# Fitting a nanobody to an antibiotic biosynthesis monooxygenase

This site on an antibiotic biosynthesis monooxygenase from Gammaproteobacteria poses a mixed chemical problem. Its loop, helices and strands place hydrophobic side chains among charged groups and backbone amides. A binder must cover the oily surfaces while compensating polar groups for the water they lose.

Target sequence: MLTIMATLKVKPEYLSEYLLLAKELTRETFGKRKGCLAYSFLQQRDNPTQFVLYEQWDSQDTLNHHIQWLIEKLGPAKPDGFLPQKLMDMYQDGHVNYYRVME

Starting nanobody (VHH): QVQLVESGGGLVQPGGSLRLSCAASGFNIETYSMNWYRQVPGQGLEWVTSIALVNFIRYADSVKGRFTVSRDNPKSTVSLQMNSLKPEDTGVYYCMAYSELRRKDKHWGQGTQVTVSS

Co-folded model of the target and the binder:
Amino acid sequence: MLTIMATLKVKPEYLSEYLLLAKELTRETFGKRKGCLAYSFLQQRDNPTQFVLYEQWDSQDTLNHHIQWLIEKLGPAKPDGFLPQKLMDMYQDGHVNYYRVME
Amino acid sequence: QVQLVESGGGLVQPGGSLRLSCAASGFNIETYSMNWYRQVPGQGLEWVTSIALVNFIRYADSVKGRFTVSRDNPKSTVSLQMNSLKPEDTGVYYCMAYSELRRKDKHWGQGTQVTVSS
């Protein structure tokens, strides 16, 4: 099981488009994509361009299929990247951390 | 200080194998996409493979099925196993680290020479 939190800062000029995309991705991923255990975009209450994407996947394989689906849906990633360039254009900054769920 | 140091290059006959290693220091490779590029004689810099964040792996079409990339985060190393080598694989192989979401500059190693010749 993979537990991931992406901290993401959206460029202000893309905020409206990003909000629509985040809702669409949530609808099409949580409860729909094989192996998806959690998938939530969280907007910081007092900083509207700051987000966390919380994800859980049952395996590396199901996460890899989801990344490929994102590329097919949103367009190509650079060879040395994993995110569609369309998404990268909306982000100002970000980072990803991996977690273990404590029992 | 960020450093990447490639090793394992050499002279090999067609059909042979080599294993390249990239030793990283000064940063946590777990949070980076790790990449291999090559400079082929008479051509520009060519992307070979990536092992990105979340272990998402991609290969250039010319090396699929022959090359395997992996990383060992505790040892801060990335490896490239190269099998069924061809003369066209001859070049200087560079390791490159990039944090896509942080939009930081790419960090390059100095390269290791691979020569595939009879």

All structures here are predicted, and each binding outcome is computed from the modelled interface rather than measured. Numbering is sequential along each chain. Every replacement is in the binder, and each candidate is made from, and compared with, the best design so far.

## 1. Met96Arg

Met96Arg in CDR3 leaves predicted binding essentially unchanged. Methionine packs against target Asp80, whereas arginine forms a salt bridge with it. Binder Lys106 loses its own bridge to that aspartate, so one ion pair may simply substitute for another. Methionine stays.

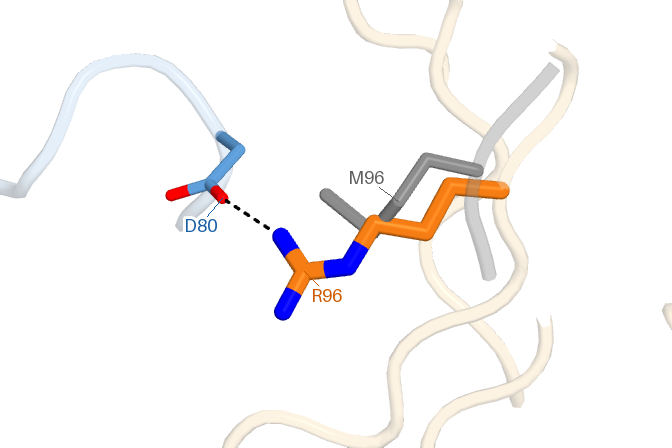
Met96Arg beside target Asp80, with the old side chain gray, the new one orange and the target blue. Dashes in these pictures mark polar contacts in a single prediction; only those that persist from model to model count as bonds in the text.

## 2. Arg58Asp

Arg58Asp in CDR2 is predicted to be strongly deleterious. Arginine rests on target Pro79 and hydrogen-bonds to the loop backbone at Lys78, Pro79 and Gly81. Aspartate cannot donate such bonds, but this candidate yields no reliable binding geometry, so that explanation is tentative.

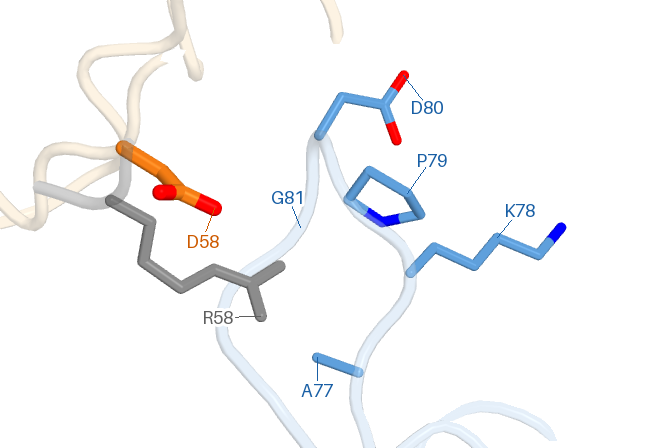
Arg58Asp beside the target loop from Ala77 to Gly81.

## 3. Thr31Gln and Arg102Lys

Together, Thr31Gln in CDR1 and Arg102Lys in CDR3 improve predicted binding. Both original residues only graze the target strand. Glutamine hydrogen-bonds to target Asn97 and the Val96 backbone, while lysine packs against target Asp93 and forms a salt bridge. These gains apparently outweigh lost packing on target Tyr98. Both replacements are carried forward, although their contributions cannot be separated.

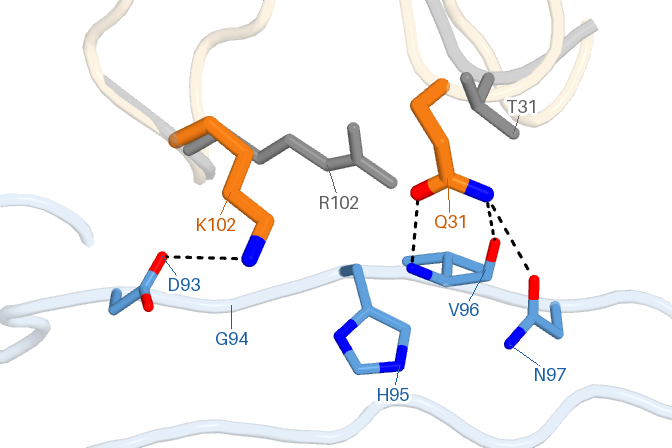
Thr31Gln and Arg102Lys along the target strand from Asp93 to Asn97.

## 4. Leu101Phe

Leu101Phe in CDR3 is predicted to be neutral. Both residues pack against target Leu8, Met88 and Gly94. The ring adds contacts with target Tyr91 and Asp93, but His95 packing and a backbone hydrogen bond to Gly94 disappear. The exchange seems balanced, and leucine stays.

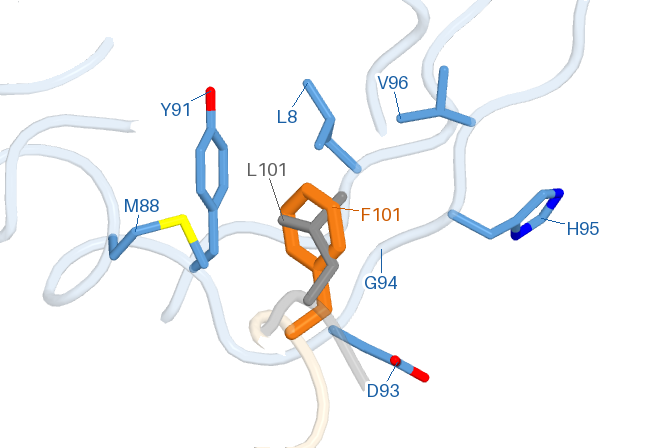
Leu101Phe among target Leu8, Met88, Tyr91 and Gly94.

## 5. Arg103Val

With Arg103Val in CDR3, predicted binding is about unchanged. Arginine hydrogen-bonds to the backbone of target Met88 but lies near the like charge of target Lys11. Valine makes no persistent contact, so losing an attraction may offset relieving a repulsion. Arginine is retained.

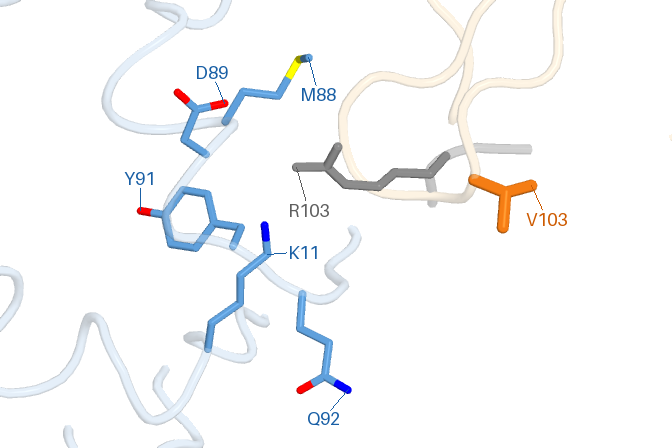
Arg103Val near target Lys11, Met88 and Tyr91.

## 6. Phe56Ile and Arg58Asn

The CDR2 pair Phe56Ile and Arg58Asn greatly reduces predicted binding. Isoleucine preserves packing on target Asn64, Ile67 and Phe82 but misses Ile71. Asparagine loses arginine's hydrogen bonds to the target loop. Shorter reach at either position could be responsible.

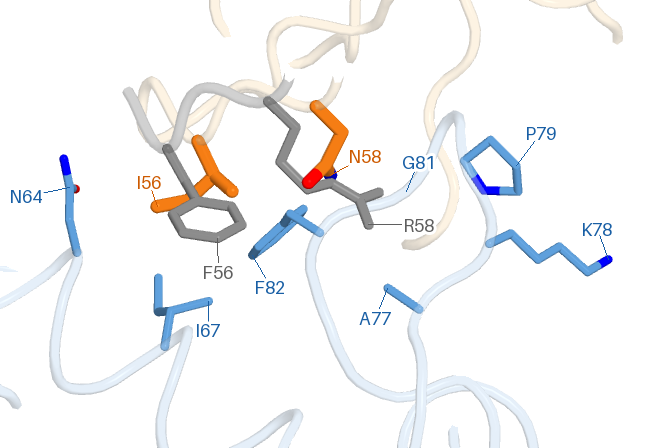
Phe56Ile and Arg58Asn facing target Asn64, Ile67, Pro79 and Phe82.

## 7. Ala52Ser

Ala52Ser in CDR2 is predicted to be beneficial and is carried forward. Both small side chains pack against target Phe82, and the added hydroxyl makes no evident hydrogen bond to the target. The contacts do not explain this gain.

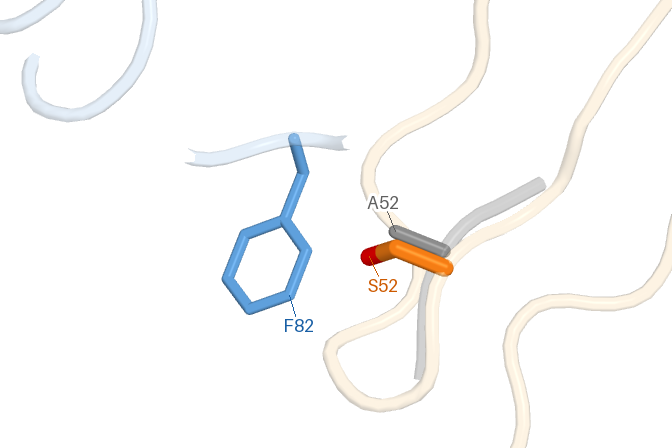
Ala52Ser beside target Phe82.

## 8. Phe56Val and Leu101Ile

Predicted binding is sharply reduced by Phe56Val with Leu101Ile. Valine keeps target Phe82 but loses the helix residues Asn64, Ile67 and Ile71. Isoleucine preserves leucine's contacts except for target His95. Lost helix packing is the likelier cause, though neither replacement is tested alone.

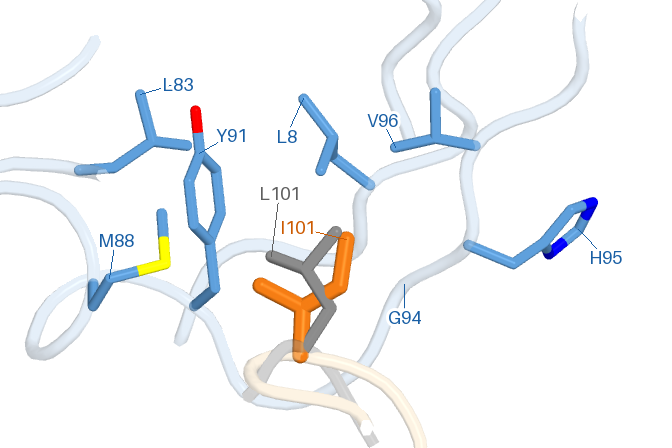
Leu101Ile among target Leu8, Met88, Gly94 and His95.

## 9. Ser33Ile

Ser33Ile in CDR1 is predicted to be highly deleterious. Serine only brushes the target loop, whereas isoleucine packs against its Gly81 and Phe82. However, binder Asn35 loses packing on target Asp80, and binder Trp47 and Ser50 lose interactions with target Pro79. The added bulk may unseat the loop.

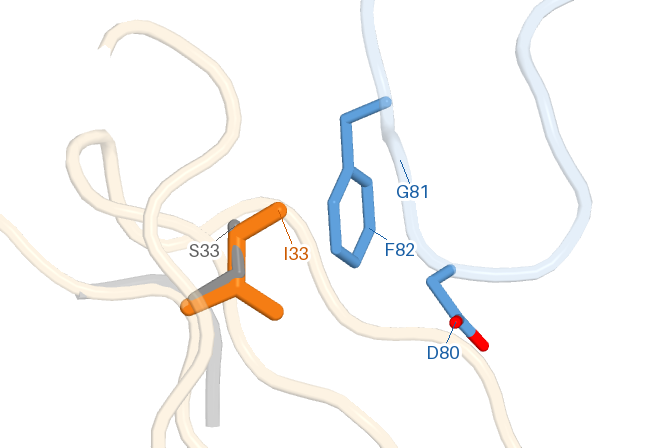
Ser33Ile beside target Asp80, Gly81 and Phe82.

## 10. Glu100Tyr

Glu100Tyr in CDR3 improves predicted binding and joins the best design so far. Like glutamate, tyrosine packs against target Gly81, Phe82 and Met88 and hydrogen-bonds to the Phe82 backbone. It also packs against target Leu83 and bonds to its backbone. A ring with a polar tip seems to suit this mixed surface, even though binder Tyr37 and Ser50 lose hydrogen bonds.

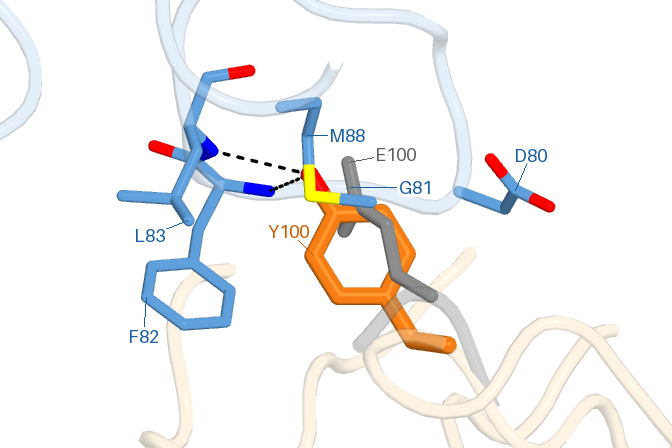
Glu100Tyr against target Gly81, Phe82, Leu83 and Met88.

## 11. Arg58Tyr

Arg58Tyr greatly reduces predicted binding. By now arginine only skims target Ile71 and the loop around Pro79, yet the tyrosine candidate cannot be placed confidently on the target. Such light contacts do not account for the loss.

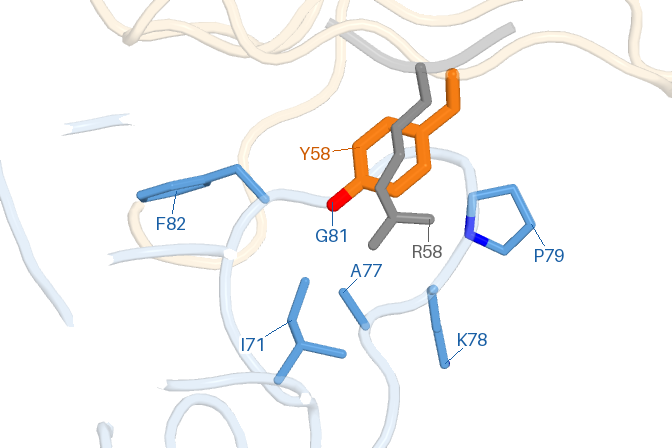
Arg58Tyr near target Ile71, Lys78, Pro79 and Gly81.

## 12. Tyr100Trp

Tyr100Trp is predicted to be strongly deleterious. Tryptophan still packs against target Phe82, Leu83 and Met88 and trades Gly81 for Tyr91, but the hydrogen bonds to the Phe82 and Leu83 backbone vanish. More aromatic surface apparently cannot replace a well-placed polar group.

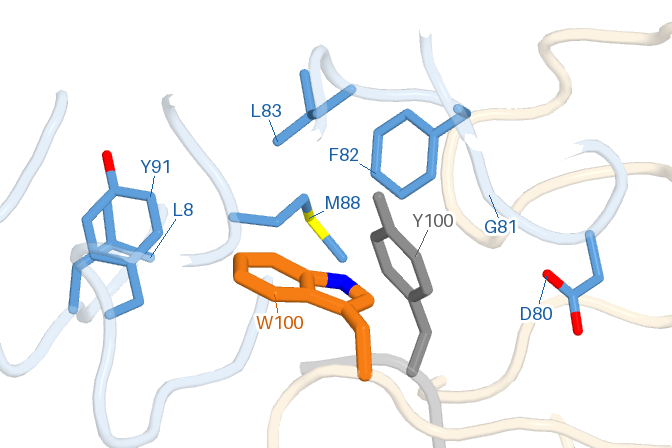
Tyr100Trp among target Phe82, Leu83, Met88 and Tyr91.

## 13. Tyr100Leu and Arg103Glu

Combining Tyr100Leu with Arg103Glu leaves predicted binding much reduced. Leucine keeps only the packing on target Phe82 and Met88. Glutamate removes the repulsion with target Lys11 and forms a salt bridge with Lys78, but gives up arginine's bonds to the target backbone at Met88 and Tyr91. Both positions lose hydrogen bonds, so either may contribute.

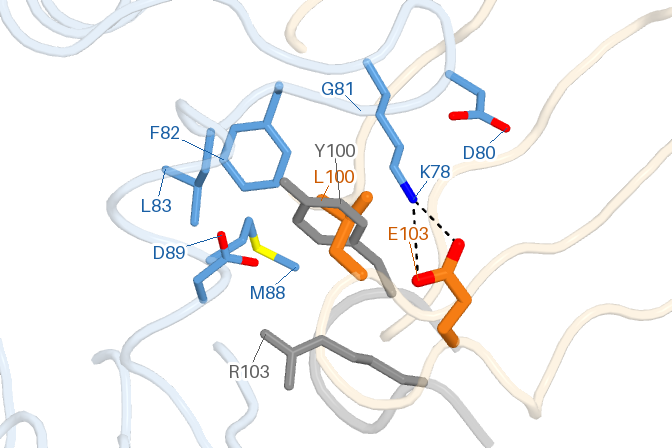
Tyr100Leu and Arg103Glu near target Lys78, Phe82, Leu83 and Met88.

## 14. Leu101Ser

Leu101Ser sharply reduces predicted binding. Leucine packs against target Met88, Gly94 and His95, while serine scarcely reaches the strand. Neighboring binder Tyr100 also loses its hydrogen bonds. Since phenylalanine is tolerated, this position probably needs hydrophobic bulk more than one exact shape.

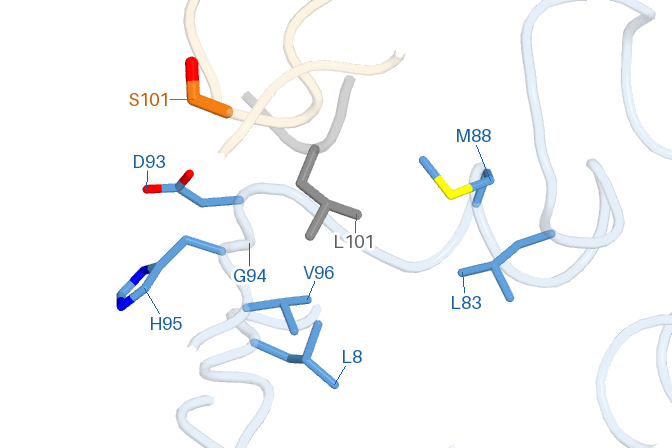
Leu101Ser facing target Met88, Asp93, Gly94 and His95.

## 15. Tyr98His

Tyr98His in CDR3 is predicted to be neutral and is not kept. Tyrosine hardly meets target Asp80, whereas histidine hydrogen-bonds to it, as binder Ser33 now does. The cost of dehydrating these groups, or binder Tyr100's lost packing on target Leu83, may cancel the benefit.

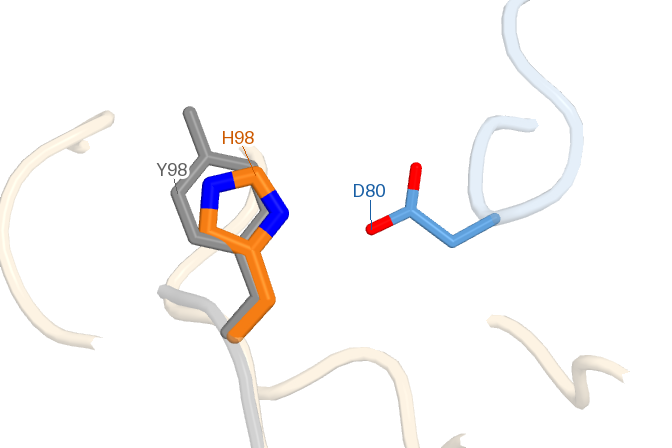
Tyr98His beside target Asp80.

## 16. Ser33Arg

With Ser33Arg, predicted binding is greatly reduced. Serine now rests against target Asp80. Arginine adds a salt bridge and a bond to that residue's backbone, and also reaches target Gly81. Meanwhile, binder Tyr100 loses its Gly81 packing and its hydrogen bonds. As with isoleucine, a larger residue seems to gain contacts at its neighbors' expense.

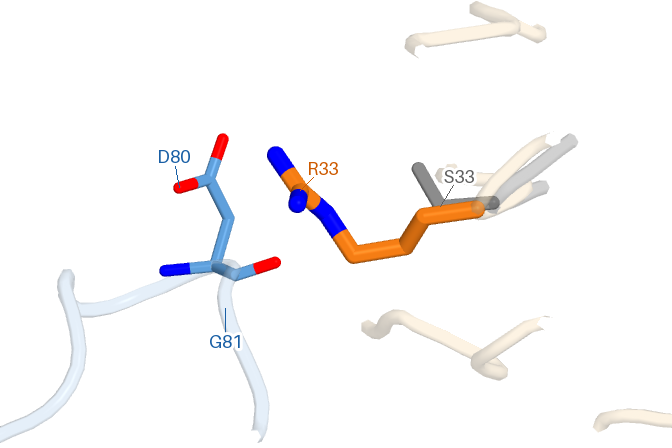
Ser33Arg beside target Asp80 and Gly81.

## 17. Ser52Asn and Arg58Thr

The pair Ser52Asn and Arg58Thr is predicted to be severely deleterious. Asparagine maintains packing on target Phe82, and threonine hydrogen-bonds to the backbone of target Pro79, which arginine only grazes. The contacts leave the loss unexplained, although every candidate that replaces binder Arg58 fares poorly.

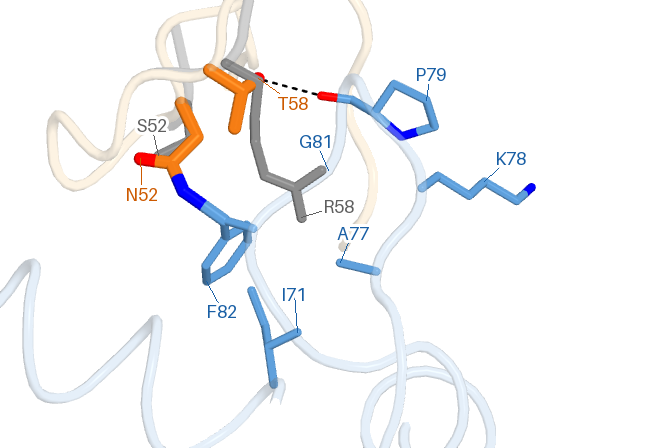
Ser52Asn and Arg58Thr near target Ile71, Pro79 and Phe82.

## The final design and what the target favors

Candidate 10 is the best design overall. It carries Thr31Gln, Ala52Ser, Glu100Tyr and Arg102Lys. Its predicted binding is greatly improved over the start, and its interface is modelled with confidence.

Final sequence: QVQLVESGGGLVQPGGSLRLSCAASGFNIEQYSMNWYRQVPGQGLEWVTSISLVNFIRYADSVKGRFTVSRDNPKSTVSLQMNSLKPEDTGVYYCMAYSYLKRKDKHWGQGTQVTVSS

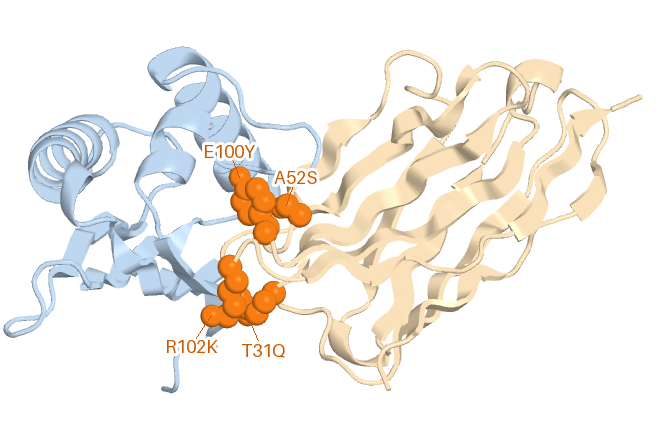
The final complex, with the target pale blue, the binder pale orange and side chains that differ from the start as orange spheres.

The predictions favor hydrophobic packing combined with hydrogen bonds to the target backbone. In CDR3, that means tyrosine at 100, against target Phe82 and Leu83, and a large hydrophobic residue, leucine or phenylalanine, at 101 beside target Met88. Binder Gln31 and Lys102, supported only as a pair, engage the target strand. In CDR2, the predictions favor serine at 52, arginine at 58 and phenylalanine at 56 against the target helix, though the evidence for 56 comes from paired replacements.

Binder positions 96, 98 and 103 each tolerate a substitution without predicted gain. The predictions argue against enlarging binder Ser33, replacing Arg58, shrinking Phe56 or Leu101, and gaining contacts at the cost of Tyr100's hydrogen bonds.